Scientist: The target is the UPF0122 protein PPSC2_09710, or possibly one domain of it.

Target sequence: MSQENRLEKTNRINRLFDFYEPLLTEKQQMFLKYYFHDDFSLGEIASEFQISRQAVYEHIKRAEQVLEMYEEKLGLLSKHERRIQDLEELNATLYDAFGKVGKPDKDTLQHVQQIVNRLQEL

Starting binder, a 92-residue minibinder: SSGDELLSEEEKQRRMKELKDKVAAFRAIVNSEGGASLISDEEMEQIIAGIKAEVDAIDASLSDEEFEELMELILILAQAYEALKAARAAAQ

Predicted starting complex, target first:
Amino acid sequence: MSQENRLEKTNRINRLFDFYEPLLTEKQQMFLKYYFHDDFSLGEIASEFQISRQAVYEHIKRAEQVLEMYEEKLGLLSKHERRIQDLEELNATLYDAFGKVGKPDKDTLQHVQQIVNRLQEL
Amino acid sequence: SSGDELLSEEEKQRRMKELKDKVAAFRAIVNSEGGASLISDEEMEQIIAGIKAEVDAIDASLSDEEFEELMELILILAQAYEALKAARAAAQ
């Protein structure tokens, strides 16, 4: 796996972790934190817990698979990303409809955009 | 520690059977008439914690095929747990 693909995987796993941490077992959380959050190598984790590198690899692989299963069934990350995309598209559409032609005053457009931004944070 | 190392095939199969039995027993309680009233919130959390501990003992040792079976058990458990919590909320 290339270094860029590893970074992309790490970013995805960290986002999934943010949504699904309460549903993980304690050991699942621990191995994911060491490997993806704290960037420990398999060898470093194996030394820390005095187990084989293969055992560490399997623990991490299974914890990743649990996160992906929760996302497959619940879709919380995907729904969040779709909502953010929809709100950004709405904001751009409102700007195109009102901001470019100069008809709405600037304060009204800013207020609409502020409301859209607040909805994105929900 | 040594508890985090991969299991022998015999120990893995024994623990997988125990896990299946625990999940089935919990599901049976949830599906029984009046079952939700038979378990306190604390007893429910202890049962779930025990099942989570068994998952932690075996998941890294499973083949991909066995892990798929484990994931199906976890999903059944999650559905049973949510059904039980909903039944208790409705009874209050």
């Amino acid at each position: 796996m290339s270094q860029e693909n590893r970074l992309e995987k790490t970013n995805r796993i960290n986002r999934l972790f943010d949504f699904y941490e309460p549903l993980l077992t304690e050991k699942q959380q621990m191995f994911l934190k060491y490997y993806f959050h704290d960037d420990f190598s398999l060898g470093e984790i194996a030394s820390e817990f005095q187990i084989s590198r293969q055992a560490v690899y399997e623990h991490i692989k299974r914890a990743e698979q649990v996160l992906e299963m929760y996302e497959e069934k619940l879709g919380l990350l995907s729904k969040h990303e779709r909502r953010i995309q929809d709100l950004e598209e709405l904001n751009a559409t409102l700007y195109d409809a009102f901001g470019k032609v100069g008809k709405p005053d600037k304060d009204t457009l800013q207020h609409v955009q502020q409301i859209v931004n607040r909805l994105q944070e929900l | 520690s040594s508890g985090d190392e991969l299991l022998s095939e015999e120990e893995k199969q024994r623990r997988m059977k125990e896990l299946k039995d625990k999940v089935a027993a919990f599901r049976a309680i949830v599906n029984s008439e009046g079952g939700a009233s038979l378990i306190s919130d604390e007893e429910m959390e202890q049962i779930i914690a025990g099942i989570k501990a068994e998952v932690d003992a075996i998941d890294a040792s499973l083949s991909d095929e066995e892990f798929e079976e484990l994931m199906e058990l976890i999903l059944i458990l999650a559905q049973a747990y949510e059904a039980l919590k909903a039944a208790r909320a409705a009874a209050q």

What is the site like?

Colleague: It is mostly helical, taking in target residues P22 to Q28 and a second stretch from H59 to L74. All structures and binding effects here are computed, not measured.

Scientist: Each round edits the baseline, the best design so far. What does D59→M do, in the binder's second helix?

Colleague: It is predicted to impair binding severely. D59 hydrogen-bonds to target R62 through its backbone, and the variant has no reliable placement on the target. Methionine could make that same bond, so the lost negative charge may be what matters.

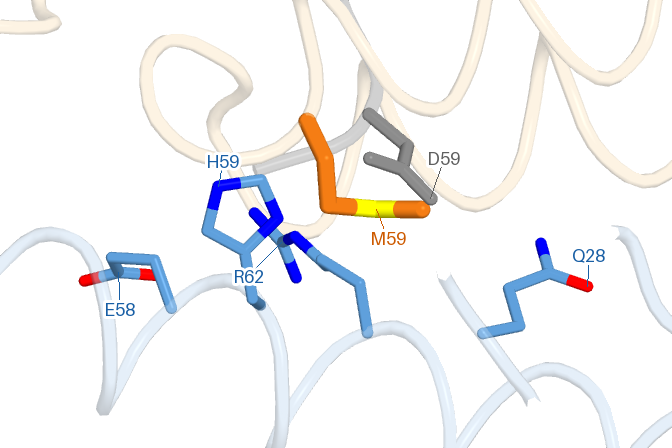
D59→M overlaid on the baseline pose near target H59 and R62, with the old side chain gray, the new one orange and target residues blue. In every panel, a dashed line is a polar contact in that particular model; some don't hold up in repeat predictions, and the text doesn't count them.

Scientist: And L62→F, in the loop between the binder's second and third helices?

Colleague: The predicted effect is negative. Binder L62 also offers a backbone hydrogen bond to target R62, but with phenylalanine the binding position becomes uncertain. The ring may be awkward for this loop.

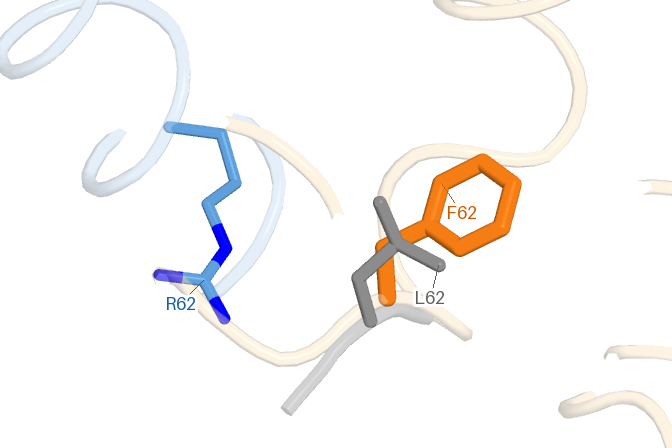
L62→F overlaid on the baseline pose beside target R62.

Scientist: What about L62→G?

Colleague: That is predicted to diminish binding sharply, and no dependable complex emerges. Glycine adds flexibility, which could loosen the backbone that meets target R62.

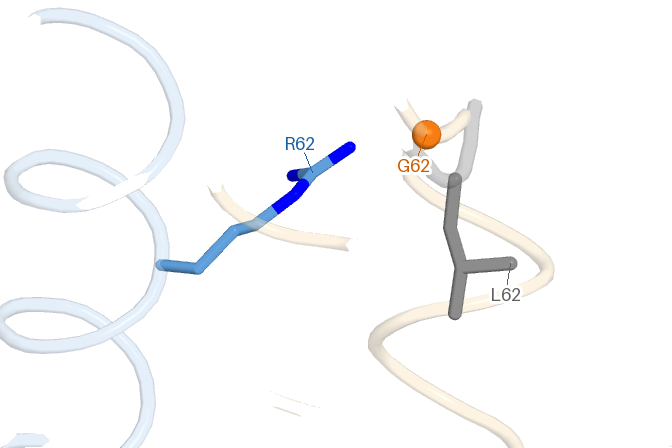
L62→G and target R62, shown in the baseline pose.

Scientist: How does D59→K fare?

Colleague: Its predicted effect is strongly negative. The pose that holds D59's backbone against target R62 gives way to an uncertain one. Lysine brings a positive charge near target K27 and R62, so repulsion is plausible. The starting design remains the baseline.

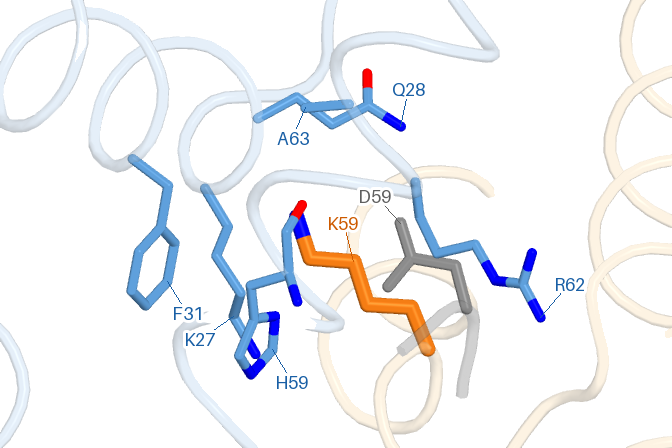
D59→K overlaid on the baseline pose among target K27, Q28, H59 and R62.

Scientist: What happens with R27→Q, in the binder's first helix?

Colleague: It is predicted to improve binding greatly, and it becomes the baseline. Neither the arginine nor the glutamine touches the target consistently, but the binder shifts. Its E5 leaves target I51 and S52, while its K52 settles against target L23 and L24 and hydrogen-bonds to the L24 backbone. The effect looks indirect, and the contacts don't reveal why the binder moves.

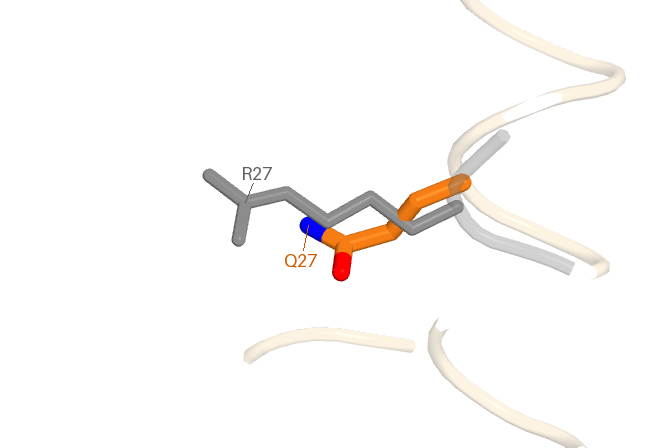
R27→Q with the old binder laid onto the new pose and no target residue close enough to draw.

Scientist: Next is D56→N, in the second helix.

Colleague: The predicted effect is large and negative. D56 rests against target T25 and K27, hydrogen-bonding to T25 and to the backbones of E26 and K27. With asparagine, no trustworthy pose is found. The two are nearly the same size, which suggests that this spot needs the charged carboxylate, an excellent acceptor for backbone amides at the start of a helix.

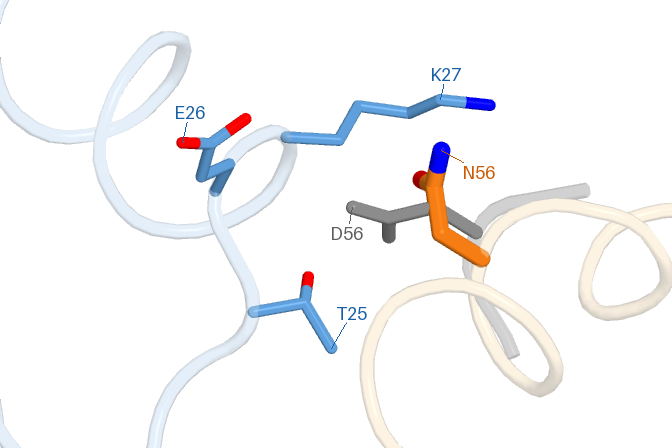
D56→N overlaid on the baseline pose with target T25, E26 and K27.

Scientist: And K52→Y, a turn earlier in that helix?

Colleague: Tyrosine there is predicted to impair binding heavily. K52 lies along target L23, L24 and T25 and hydrogen-bonds to the backbones of P22 and L24. The variant binds in a different pose, with Y52 touching target Q54 and bonding to it through its own backbone. A rigid ring probably cannot replace a flexible chain whose amine reaches backbone carbonyls.

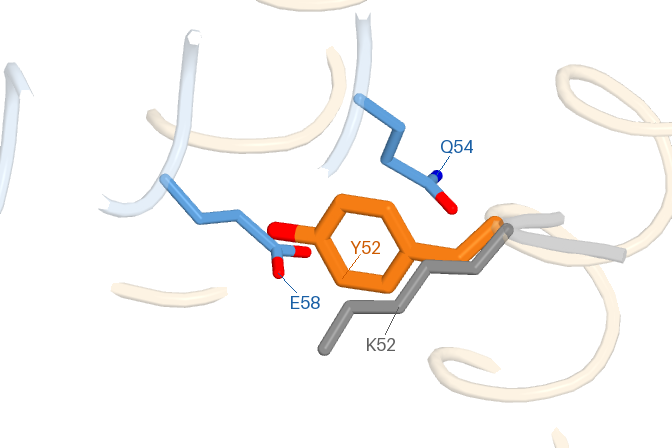
K52→Y near target Q54 and E58, with the old binder laid onto the new pose.

Scientist: What does D59→A do?

Colleague: It is predicted to diminish binding by a wide margin. In this baseline, D59 forms a salt bridge with target K27 as well as its backbone bond to R62. Alanine cannot make that bridge, and the binder's placement becomes unreliable. Since a small replacement fares poorly too, the missing acid is a likelier cause than crowding.

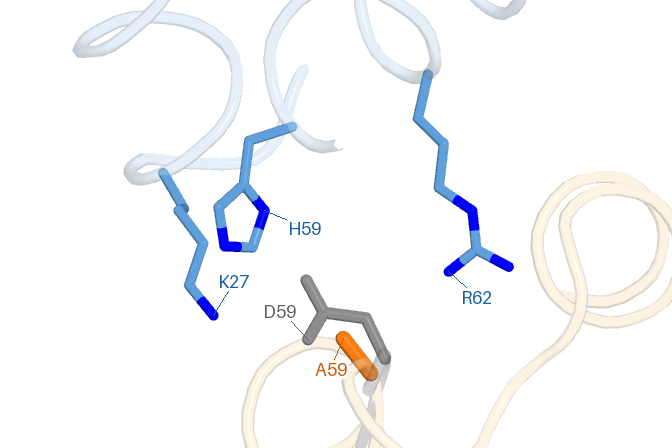
D59→A overlaid on the baseline pose beside target K27, H59 and R62.

Scientist: How about L75→R, in the binder's third helix?

Colleague: A strongly negative effect is predicted. L75 nestles against target Y70, K73 and L74, whereas the arginine variant has no well-defined position. Presumably a positive charge suits neither this largely nonpolar surface nor the neighboring lysine.

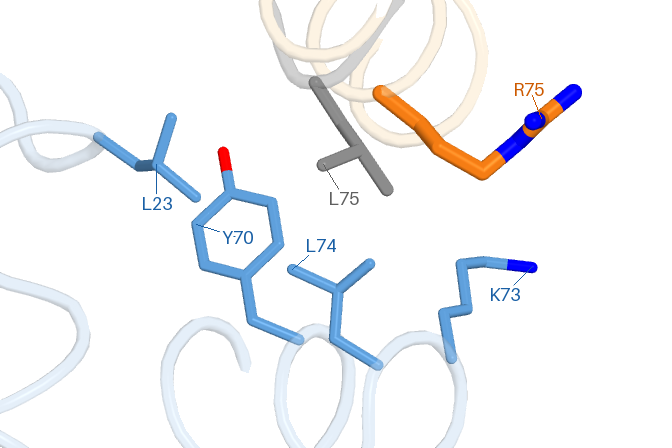
L75→R overlaid on the baseline pose among target L23, Y70, K73 and L74.

Scientist: And F67→E, earlier in that helix?

Colleague: That edit is predicted to impair binding substantially. The F67 ring sits against target R62 and V66, and no convincing complex forms without it. Glutamate could in principle pair with the arginine, but it probably makes a poor cover for the valine.

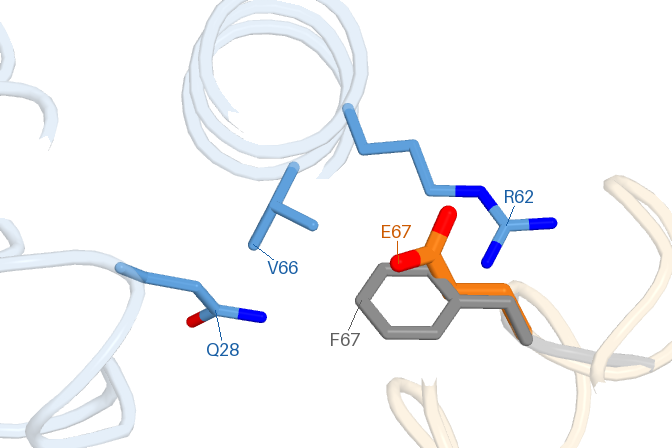
F67→E with target Q28, R62 and V66, shown in the baseline pose.

Scientist: What comes of E68→Q, next door?

Colleague: The predicted effect is very negative. E68 touches target M69, while Q68 makes no lasting contact and the pose shifts. Binder D59 loses its salt bridge to target K27, K52 leaves target L23, and D56 loses its bond to the target's E26 backbone. Binder D4 instead engages target K27, I51 and H59, as in the starting design. The M69 contact alone doesn't explain so large a change.

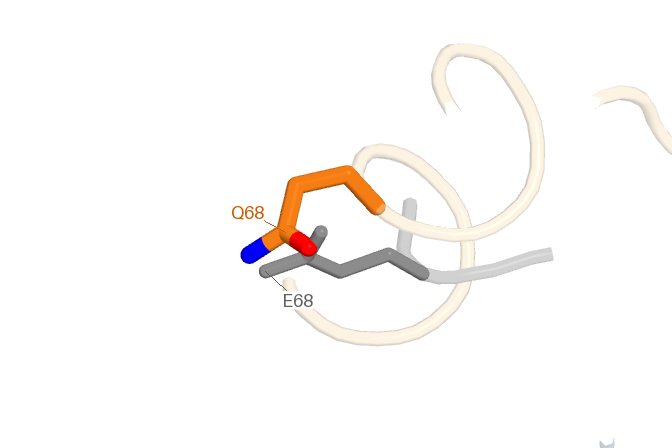
E68→Q with the old binder laid onto the new pose and no target residue within drawing range.

Scientist: What about L62→V, back in the loop?

Colleague: Valine is predicted to boost binding, and it joins R27→Q in the baseline. The backbone bond to target R62 persists. Binder D59 now also leans on target K27, and F67 reaches target Q28, though D56 gives up its bond to the target's E26 backbone. Considering phenylalanine and glycine as well, I infer that a compact, branched side chain holds this loop in a useful shape.

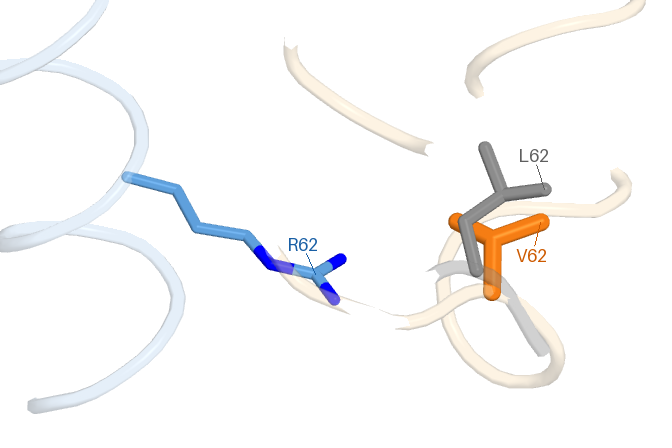
L62→V beside target R62.

Scientist: How does I74→Q do, in the third helix?

Colleague: Predicted binding is essentially unchanged, so isoleucine stays. The edit trades a nonpolar contact with target L23 for hydrogen bonds to target Q28 and Y70. Binder M71 gains target Q65 and M69, and D56 regains the target's E26 backbone. Meanwhile binder S63, F67 and E68 lose their links to target R62, Q28 and M69, respectively. The gains and losses seem to cancel.

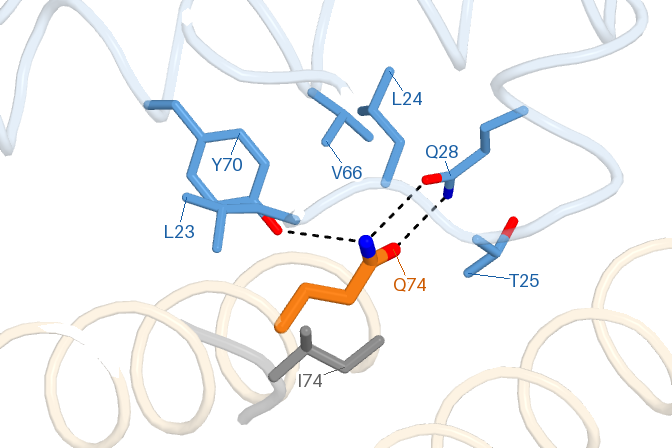
I74→Q among target L23, Q28 and Y70.

Scientist: And E72→R, in the same helix?

Colleague: The reversal is predicted to diminish binding drastically. E72 lies against target M69 and K73 and forms a salt bridge with that lysine. With arginine the pose is left unresolved, probably because attraction turns into repulsion.

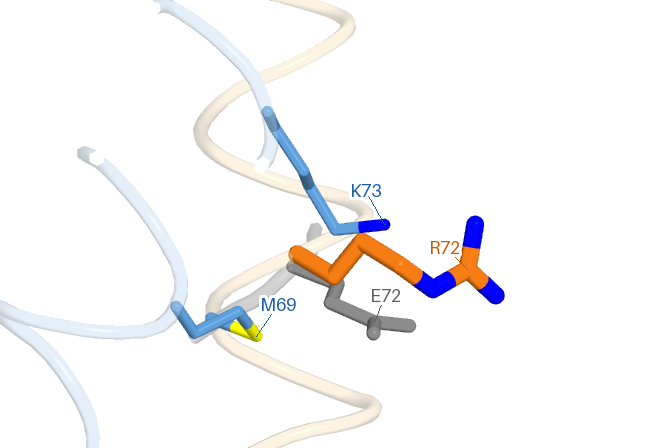
E72→R overlaid on the baseline pose next to target M69 and K73.

Scientist: What does its neighbor do, with M71→L?

Colleague: The predicted effect is negative. M71 spans target T25, Q28, V66 and Y70. Leucine keeps V66 and the backbone bond to Y70 and picks up M69, but no longer fits against T25, Q28 or Y70. Binder F67 also loses target Q28, and E72 loses target M69. Methionine's longer, unbranched chain appears better able to reach both stretches of the site.

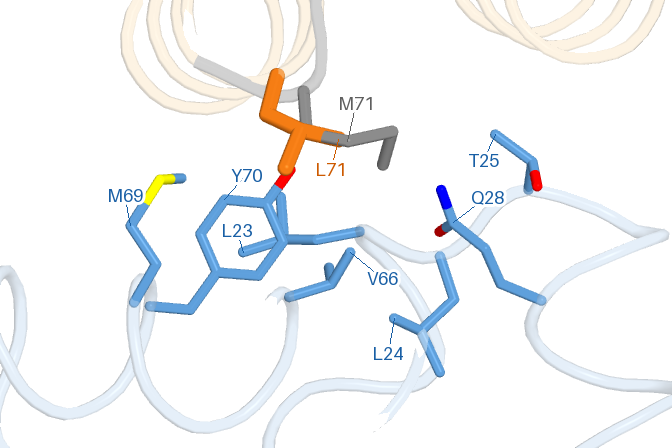
M71→L among target T25, Q28, V66, M69 and Y70.

Scientist: What does D59→M do on the current baseline?

Colleague: Once more, it is predicted to impair binding severely. Here D59 has close contact and a salt bridge with target K27, plus the backbone bond to R62. Methionine leaves the binder without a dependable pose, again pointing to the acid.

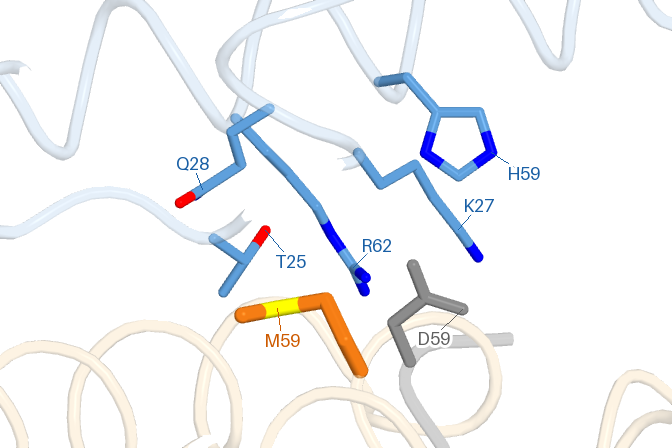
D59→M overlaid on the baseline pose near target T25, K27, Q28, H59 and R62.

Scientist: Which design comes out best overall?

Colleague: The one carrying R27→Q and L62→V. It is predicted to bind far better than the start, with a confidently modelled interface.

Final sequence: SSGDELLSEEEKQRRMKELKDKVAAFQAIVNSEGGASLISDEEMEQIIAGIKAEVDAIDASVSDEEFEELMELILILAQAYEALKAARAAAQ

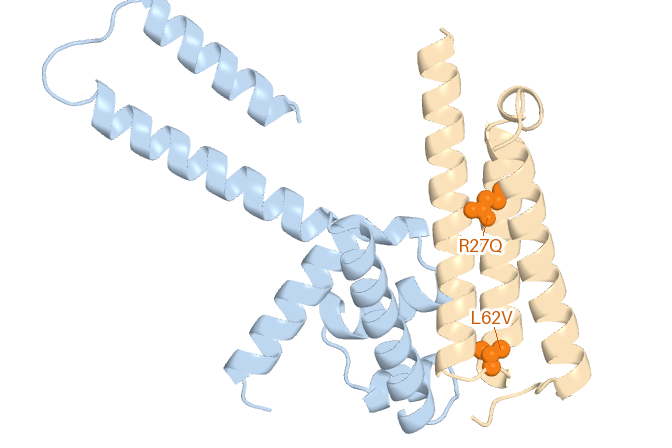
The whole final complex, with the target pale blue, the binder pale orange and the side chains that differ from the start as orange spheres.

Scientist: So what does this target want from a binder?

Colleague: The predictions favor acids facing its basic residues: binder D56 at target T25 and K27, D59 at K27, and E72 at K73. They also favor binder K52 reaching the target backbone at P22 and L24, and E68 beside target M69.

For the nonpolar contacts, they favor an aromatic F67 over target R62 and V66, a long, flexible M71 between target T25 and Y70, and a hydrophobic L75 against target Y70 and L74. Binder position 74 accepts isoleucine or glutamine. Valine at binder 62 and glutamine at binder 27 seem to help indirectly.

The predictions argue against neutralizing or reversing those acids, even with a similar amide, and against charges at binder 67 or 75. They also disfavor tyrosine at 52, leucine at 71, and glycine or a bulky ring at 62.